# Mutating a nanobody against a nucleotidyltransferase family protein

The target was a nucleotidyltransferase family protein from an Armatimonadota bacterium.

Target sequence: MNAVIRTFRELQAQGVIRAFALGGASALVFYTEPVLTYDLDFFIILDAPPDKPVSLQPIYEHFTRHGYSISGEQVLVGDAPVQVLVAYNPLVEEAVQNAIELPFNGETVPVLTPEYLLAIALQTNRHKDRERVRLLWQQASLDEAKLVDILTRHELLERWNHLKSQM

Starting nanobody, numbered sequentially: QVQLQESGGGLVQAGGSLRLSCAASGSTSGIFIMGWYRQAPGKQRELLASITWNGRTYYADSVKDRFTISRDNAKNTVYLQINSLKPEDTAVYYCNSVVRPSPDSYATYWGQGTQVTVSS

This is the structural model for those sequences.
Amino acid sequence: MNAVIRTFRELQAQGVIRAFALGGASALVFYTEPVLTYDLDFFIILDAPPDKPVSLQPIYEHFTRHGYSISGEQVLVGDAPVQVLVAYNPLVEEAVQNAIELPFNGETVPVLTPEYLLAIALQTNRHKDRERVRLLWQQASLDEAKLVDILTRHELLERWNHLKSQM
Amino acid sequence: QVQLQESGGGLVQAGGSLRLSCAASGSTSGIFIMGWYRQAPGKQRELLASITWNGRTYYADSVKDRFTISRDNAKNTVYLQINSLKPEDTAVYYCNSVVRPSPDSYATYWGQGTQVTVSS
Repeated sequence: MNAVIRTFRELQAQGVIRAFALGGASALVFYTEPVLTYDLDFFIILDAPPDKPVSLQPIYEHFTRHGYSISGEQVLVGDAPVQVLVAYNPLVEEAVQNAIELPFNGETVPVLTPEYLLAIALQTNRHKDRERVRLLWQQASLDEAKLVDILTRHELLERWNHLKSQM
Repeated sequence: QVQLQESGGGLVQAGGSLRLSCAASGSTSGIFIMGWYRQAPGKQRELLASITWNGRTYYADSVKDRFTISRDNAKNTVYLQINSLKPEDTAVYYCNSVVRPSPDSYATYWGQGTQVTVSS
């Protein structure tokens, strides 16, 4: 994992990506009890003009030059697939921009904060995402003012009210 | 219930400044967030700035170098200082409040708005 993080930092230093952060189920390990997952989800913001087509090919080529294999849209790191996900909406982009550096194996990794992990899971609203919301609400140290501000600005406050009424 | 009353709008020349006020009344002890939005004719309402009860602020990128939100908790009032005004800032400006009336829910309230008109 540390070599993957360094490869993303190289891409950022070269201006290929503006920012990156660990998200998804594997990011929950920093805030809650472990959940079963084997995928690593890295969200990125591309450093590209808004009027240009978006391609991940330069990113995959950079990983290939470091000796990693590409399988479909995944980078293989040993047996663990790493997914590279472009921030696909304003909430995810904001989440990556506000990621925090957390200790990992003698270095740091940018990780989505628990408020943004909750908001993204609430937005996606699959069964497993609602389980992640419940876990974050029960176990993570959440800044309620920050959470409610995020949910309000991204039109998720009514969905949050509804889910909370069921817990 | 919370009632919101905006004031301070008006006609101003480009490059000028205004200070908008939003006074909250009613059941104000549950106010969690106060915010400012605007809506130009034919456009959707957009969030400009917000401030939480503990002082955390948010600014939209389009205004973050020109607008400042602040509050006076003793008066239950929030302010929006709007500087370096441009004709494209012409809109009705609305105050909004997010209130936590119970541990399990949040409610939102809107003011009636104040007109800001920027002449070139």

All structures and changes in binding were computed, not measured.

## Round 1: F32Q

The binder's Phe32, in CDR1, lay against target Glu144, Ala145 and Val148. Versus the starting design, the first incumbent, F32Q was predicted to bind worse. The variant could not be placed reliably; a polar amide probably suited the nonpolar alanine and valine poorly.

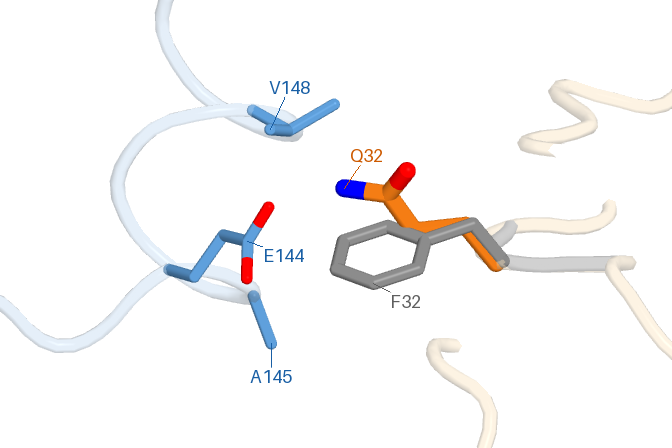
F32Q overlaid near target Glu144, Ala145 and Val148, with the old side chain gray, the new orange and target residues blue. Throughout, dashed lines are the polar contacts of just the one model drawn; the description keeps to bonds found in a majority of the models.

## Round 2: R100Q

In CDR3, Arg100 formed a salt bridge with target Glu144 while lying near the like-charged Lys164. The model suggested that R100Q lowered affinity. No dependable pose emerged, but losing the bridge may have outweighed any relief from repulsion.

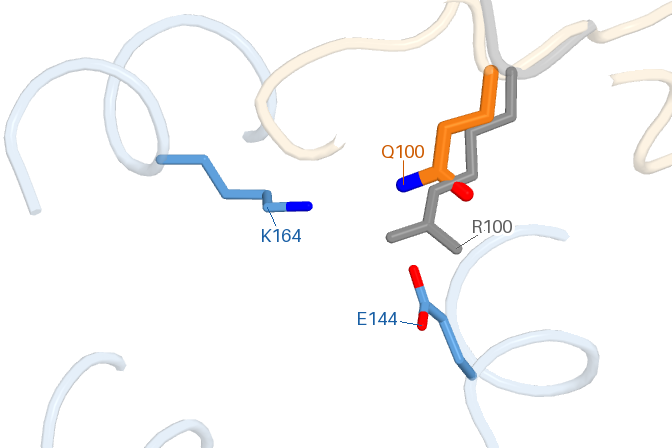
R100Q with target Glu144 and Lys164.

## Round 3: Y106F

Tyr106 of CDR3 hydrogen-bonded to target Glu144, rested on Val148, Leu157 and Trp160, and made a backbone hydrogen bond with Asn161. The Y106F binder was a weaker predicted hit than the incumbent. Its placement was uncertain, but phenylalanine lacks only the hydroxyl, suggesting that the bond to Glu144 mattered.

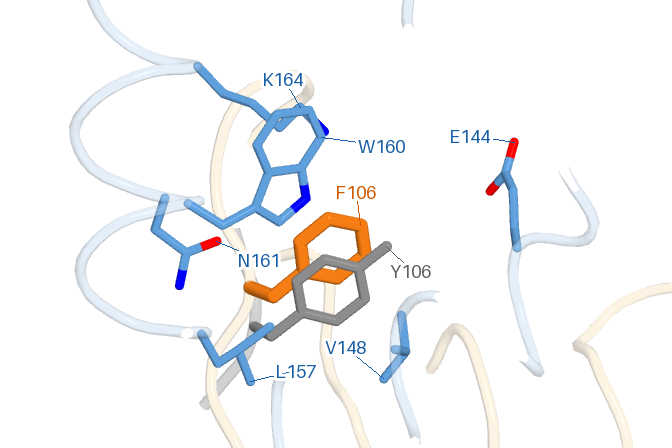
Y106F among target Glu144, Val148, Leu157 and Trp160.

## Round 4: I33T

Ile33 of CDR1 contacted target Val148 and Asp149. I33T seemed to help predicted binding and was carried forward.

Thr33 kept only the Asp149 contact, while binder Thr52, Trp53 and Val98 gained contacts with target Asp149, Ala145 and Val148, respectively. A smaller, polar side chain plausibly suited the carboxylate and let its neighbors settle closer.

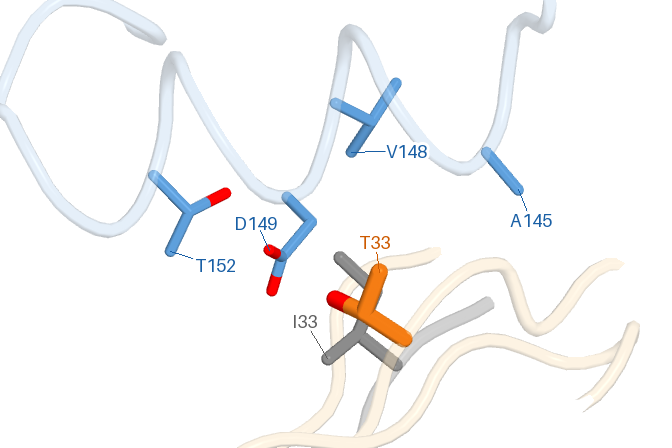
I33T beside target Val148 and Asp149.

## Round 5: W53D and Y58E

In CDR2, Trp53 touched target Ala145, and Tyr58 lay against target Arg153. Together, W53D and Y58E likely made a looser binder in the model.

Asp53 had no consistent contact, and Glu58 sat near target Asp143, probably repelling it. Binder Thr33 and Ser50 lost their hold on target Asp149. In the framework, Leu47 switched from target Arg153 to Asp149, and Tyr37 engaged both. Added negative charge may have unsettled the fit on this acidic stretch.

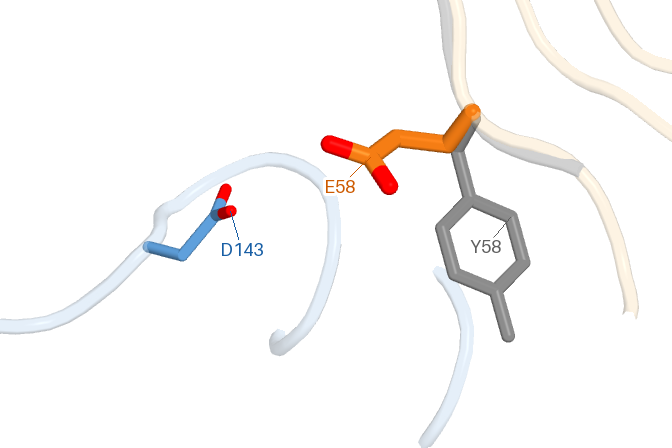
Y58E near target Asp143, with the earlier binder overlaid on the new pose.

## Round 6: Y106W

The binder's Tyr106 linked target Glu144 to the hydrophobic patch around Leu157. Versus the incumbent, Y106W was predicted to bind far worse. The pose was unresolved; tryptophan is bulkier and, like phenylalanine, lacks the hydroxyl, either of which could have contributed.

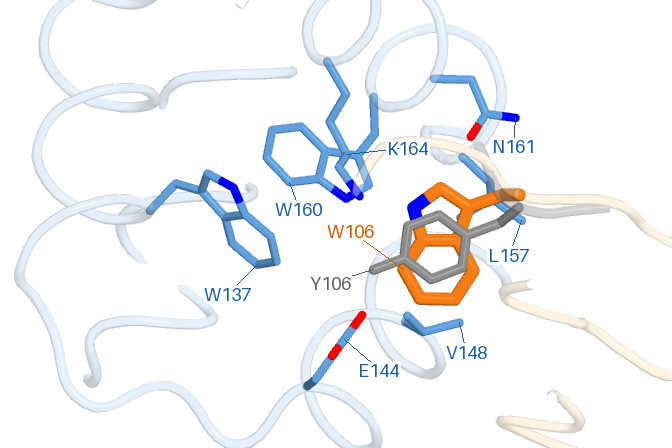
Y106W overlaid near target Glu144, Val148, Leu157 and Trp160.

## Round 7: N54W

Asn54 of CDR2 only grazed target Asp143 and Ala145. The model suggested that N54W left affinity far lower than before. No trustworthy pose resulted, though a large indole may have been hard to accommodate beside the aspartate.

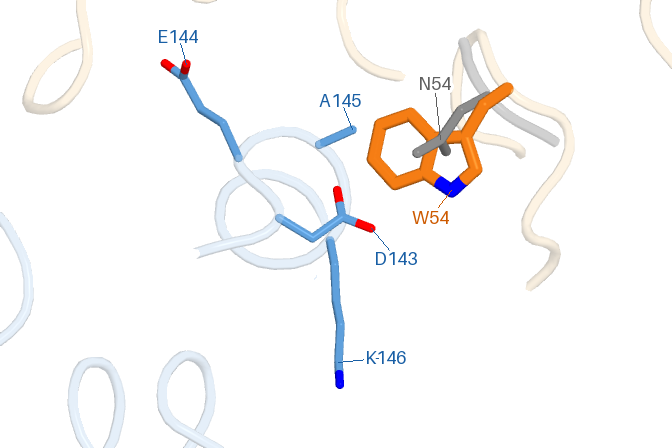
N54W overlaid near target Asp143 and Ala145.

## Round 8: R100Y and T108V

Within CDR3, Arg100 paired with target Glu144, whereas Thr108 scarcely reached target Leu157. With R100Y and T108V, the binder was a much weaker predicted hit. It could not be positioned confidently. Loss of the salt bridge would fit round 2, but neither mutation was tested alone.

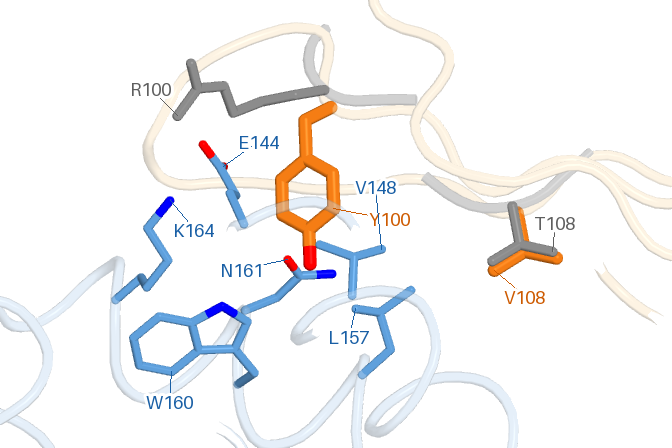
R100Y and T108V overlaid near target Glu144, Leu157 and Lys164.

## Round 9: F32H and R56E

Binder Phe32 covered target Glu144, Ala145 and Val148, and Arg56 of CDR2 leaned on target Lys146 despite their like charges. F32H with R56E seemed to hurt predicted binding greatly.

No reliable pose showed whether Glu56 paired with the lysine. A more polar residue at binder position 32 may again have been costly, although the two effects could not be separated.

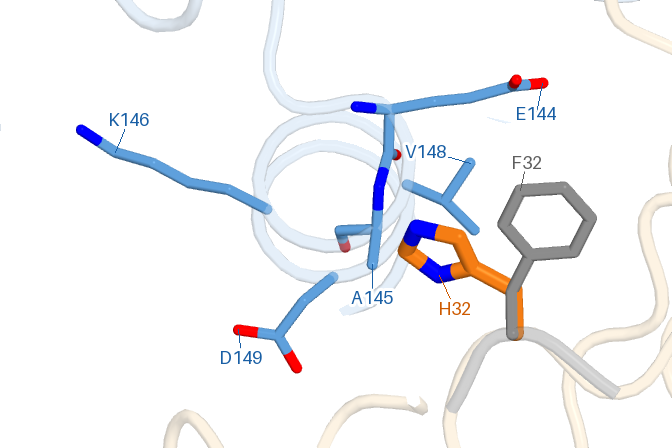
F32H overlaid near target Glu144, Ala145 and Val148.

## Round 10: R56L and S105R

Binder Arg56 still adjoined target Lys146, and Ser105 of CDR3 brushed target Asn161. R56L and S105R were together predicted to make a tighter binder, and both entered the incumbent.

Leu56 kept the Lys146 contact without the opposing positive charges, and Arg105 packed against Asn161. Reduced repulsion, added packing or both could explain the gain.

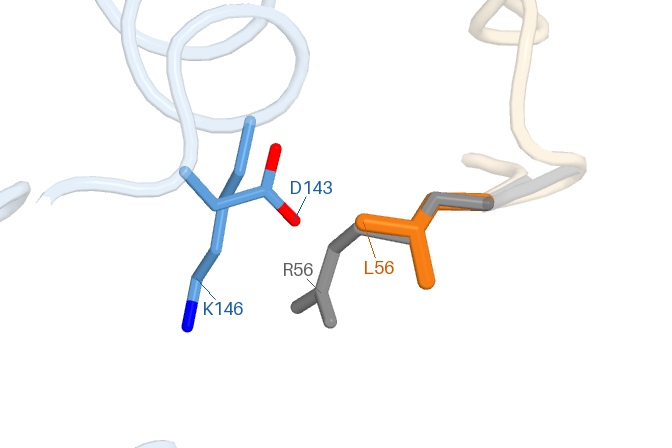
R56L beside target Asp143 and Lys146.

## Round 11: F32L

The ring of binder Phe32 sat on the target helix at Glu144, Ala145 and Val148. Versus the incumbent, F32L was predicted to bind far better, and it was retained.

Leu32 touched the same residues. Binder Arg100 and Tyr106 gained packing against target Glu144, while binder Trp53 left target Ala145. Unlike glutamine or histidine, leucine is strongly hydrophobic, and being smaller than phenylalanine, it may have let CDR3 approach more closely.

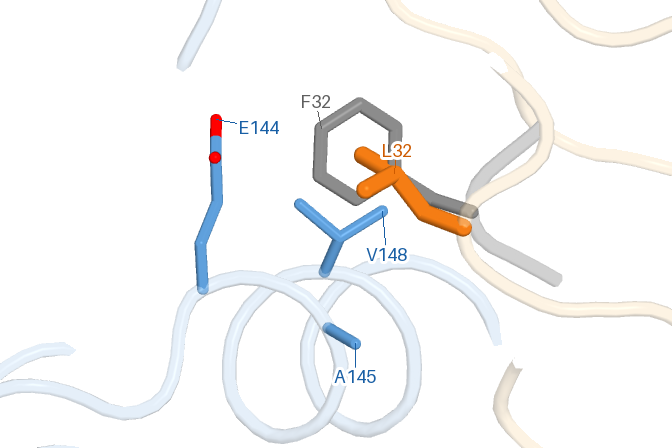
F32L against target Glu144, Ala145 and Val148.

## Round 12: S50D and R100H

Ser50 of CDR2 hydrogen-bonded to target Asp149, and binder Arg100 both packed and paired with target Glu144. The model suggested that S50D with R100H lowered affinity sharply. The binding geometry was uncertain. Asp50 might have repelled Asp149, and the shorter, mostly neutral histidine was unlikely to preserve the salt bridge.

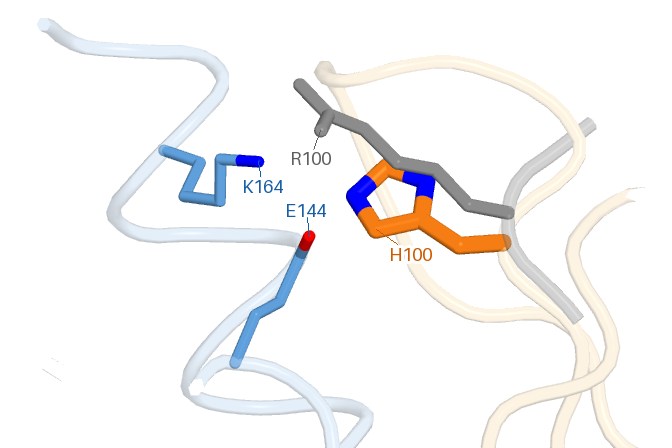
R100H overlaid near target Glu144 and Lys164.

## Round 13: D104Y

Asp104 of CDR3 made only glancing contact with target Asn161 and Lys164. The D104Y binder was predicted to be comparable to the incumbent and was not adopted. Tyr104 remained just as peripheral, which probably explained the tolerance.

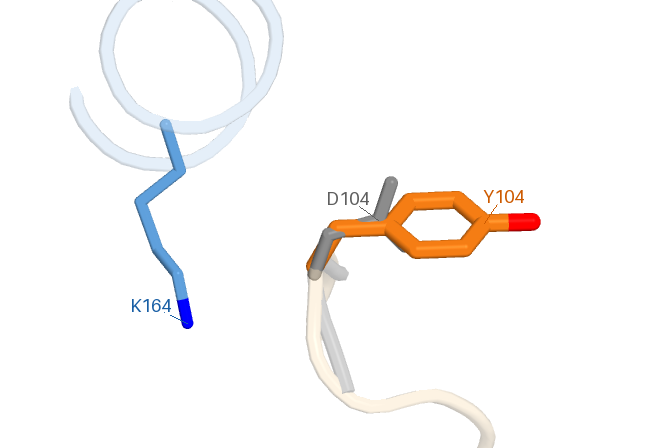
D104Y near target Lys164.

## Round 14: Y58P and V98A

Binder Tyr58 now lay against target Glu94 and Arg153, and Val98 of CDR3 against target Val148, Thr152 and Leu157. Y58P with V98A seemed to hurt modelled binding severely. No convincing pose was found. Both mutations removed packing surface, and proline may also have distorted the backbone, so either could have been responsible.

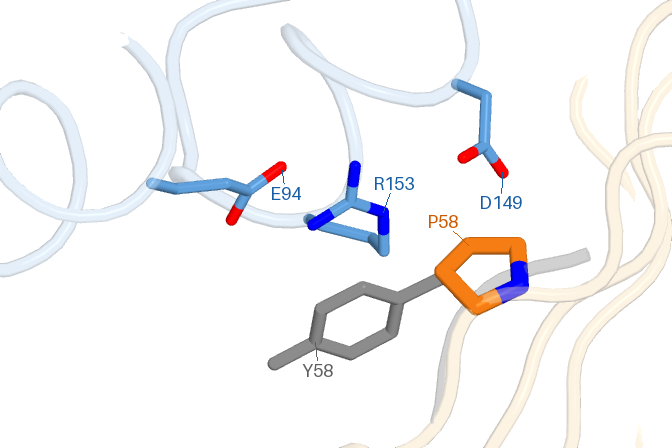
Y58P overlaid near target Glu94, Asp149 and Arg153.

## Round 15: Y58F

Y58F removed the hydroxyl from the binder ring that met target Glu94 and Arg153. The binder was computed to be neither tighter nor looser, and the incumbent stood. Phe58 kept both contacts, suggesting that the ring sufficed here, unlike at binder position 106.

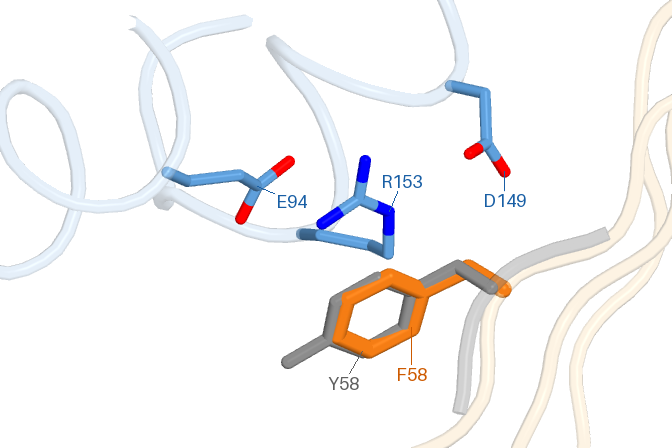
Y58F with target Glu94, Asp149 and Arg153.

## Round 16: N54Q and R100V

By this stage binder Asn54 hydrogen-bonded to target Asp143, and binder Arg100 retained its bridge to target Glu144. Versus the incumbent, N54Q with R100V was predicted to bind worse.

Gln54 and Val100 hardly reached those partners. Binder Pro103 lost its backbone hydrogen bond with target Lys164, which binder Tyr106 now touched. The lost polar interactions probably accounted for the decline, though neither mutation was isolated.

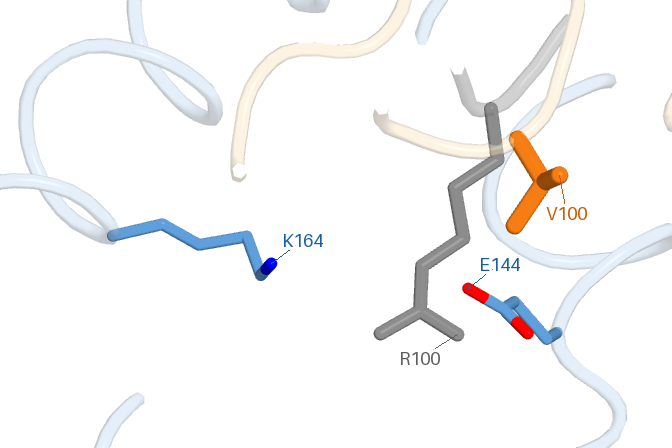
R100V with target Glu144 and Lys164.

## The final design and what the target favored

The best design, from round 11, carried F32L, I33T, R56L and S105R. It had a confidently modelled interface and was predicted to bind far better than the start.

Final sequence: QVQLQESGGGLVQAGGSLRLSCAASGSTSGILTMGWYRQAPGKQRELLASITWNGLTYYADSVKDRFTISRDNAKNTVYLQINSLKPEDTAVYYCNSVVRPSPDRYATYWGQGTQVTVSS

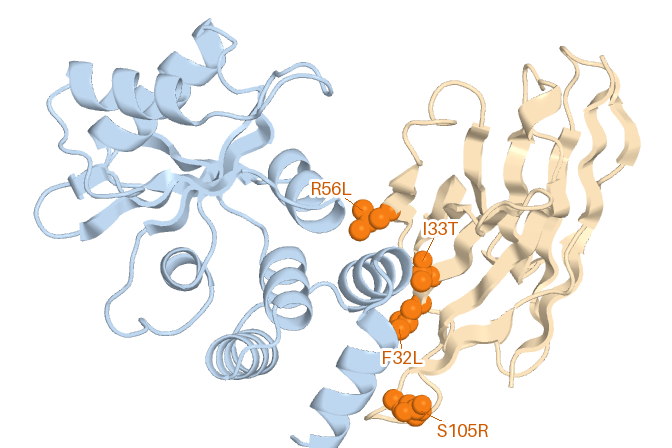
The final complex, with the target pale blue, the binder pale orange and mutated side chains as orange spheres.

The predictions favored nonpolar cover for the target's helical Ala145, Val148, Leu157 and Trp160, supplied by binder Leu32, Val98 and Tyr106. The target's acidic residues were best met by positive or hydrogen-bonding binder groups: Arg100 and the Tyr106 hydroxyl for Glu144, Thr33 and Ser50 for Asp149, and Asn54 for Asp143. Tyrosine or phenylalanine served at binder position 58, position 104 tolerated tyrosine, and Leu56 and Arg105 were supported only as a pair.

In the binder, the predictions disfavored polar residues at 32, replacement of Arg100 or Tyr106, and tryptophan at 54. New acidic residues in CDR2 and reduced packing at 58 and 98 also fared poorly, although that evidence came only from paired mutations.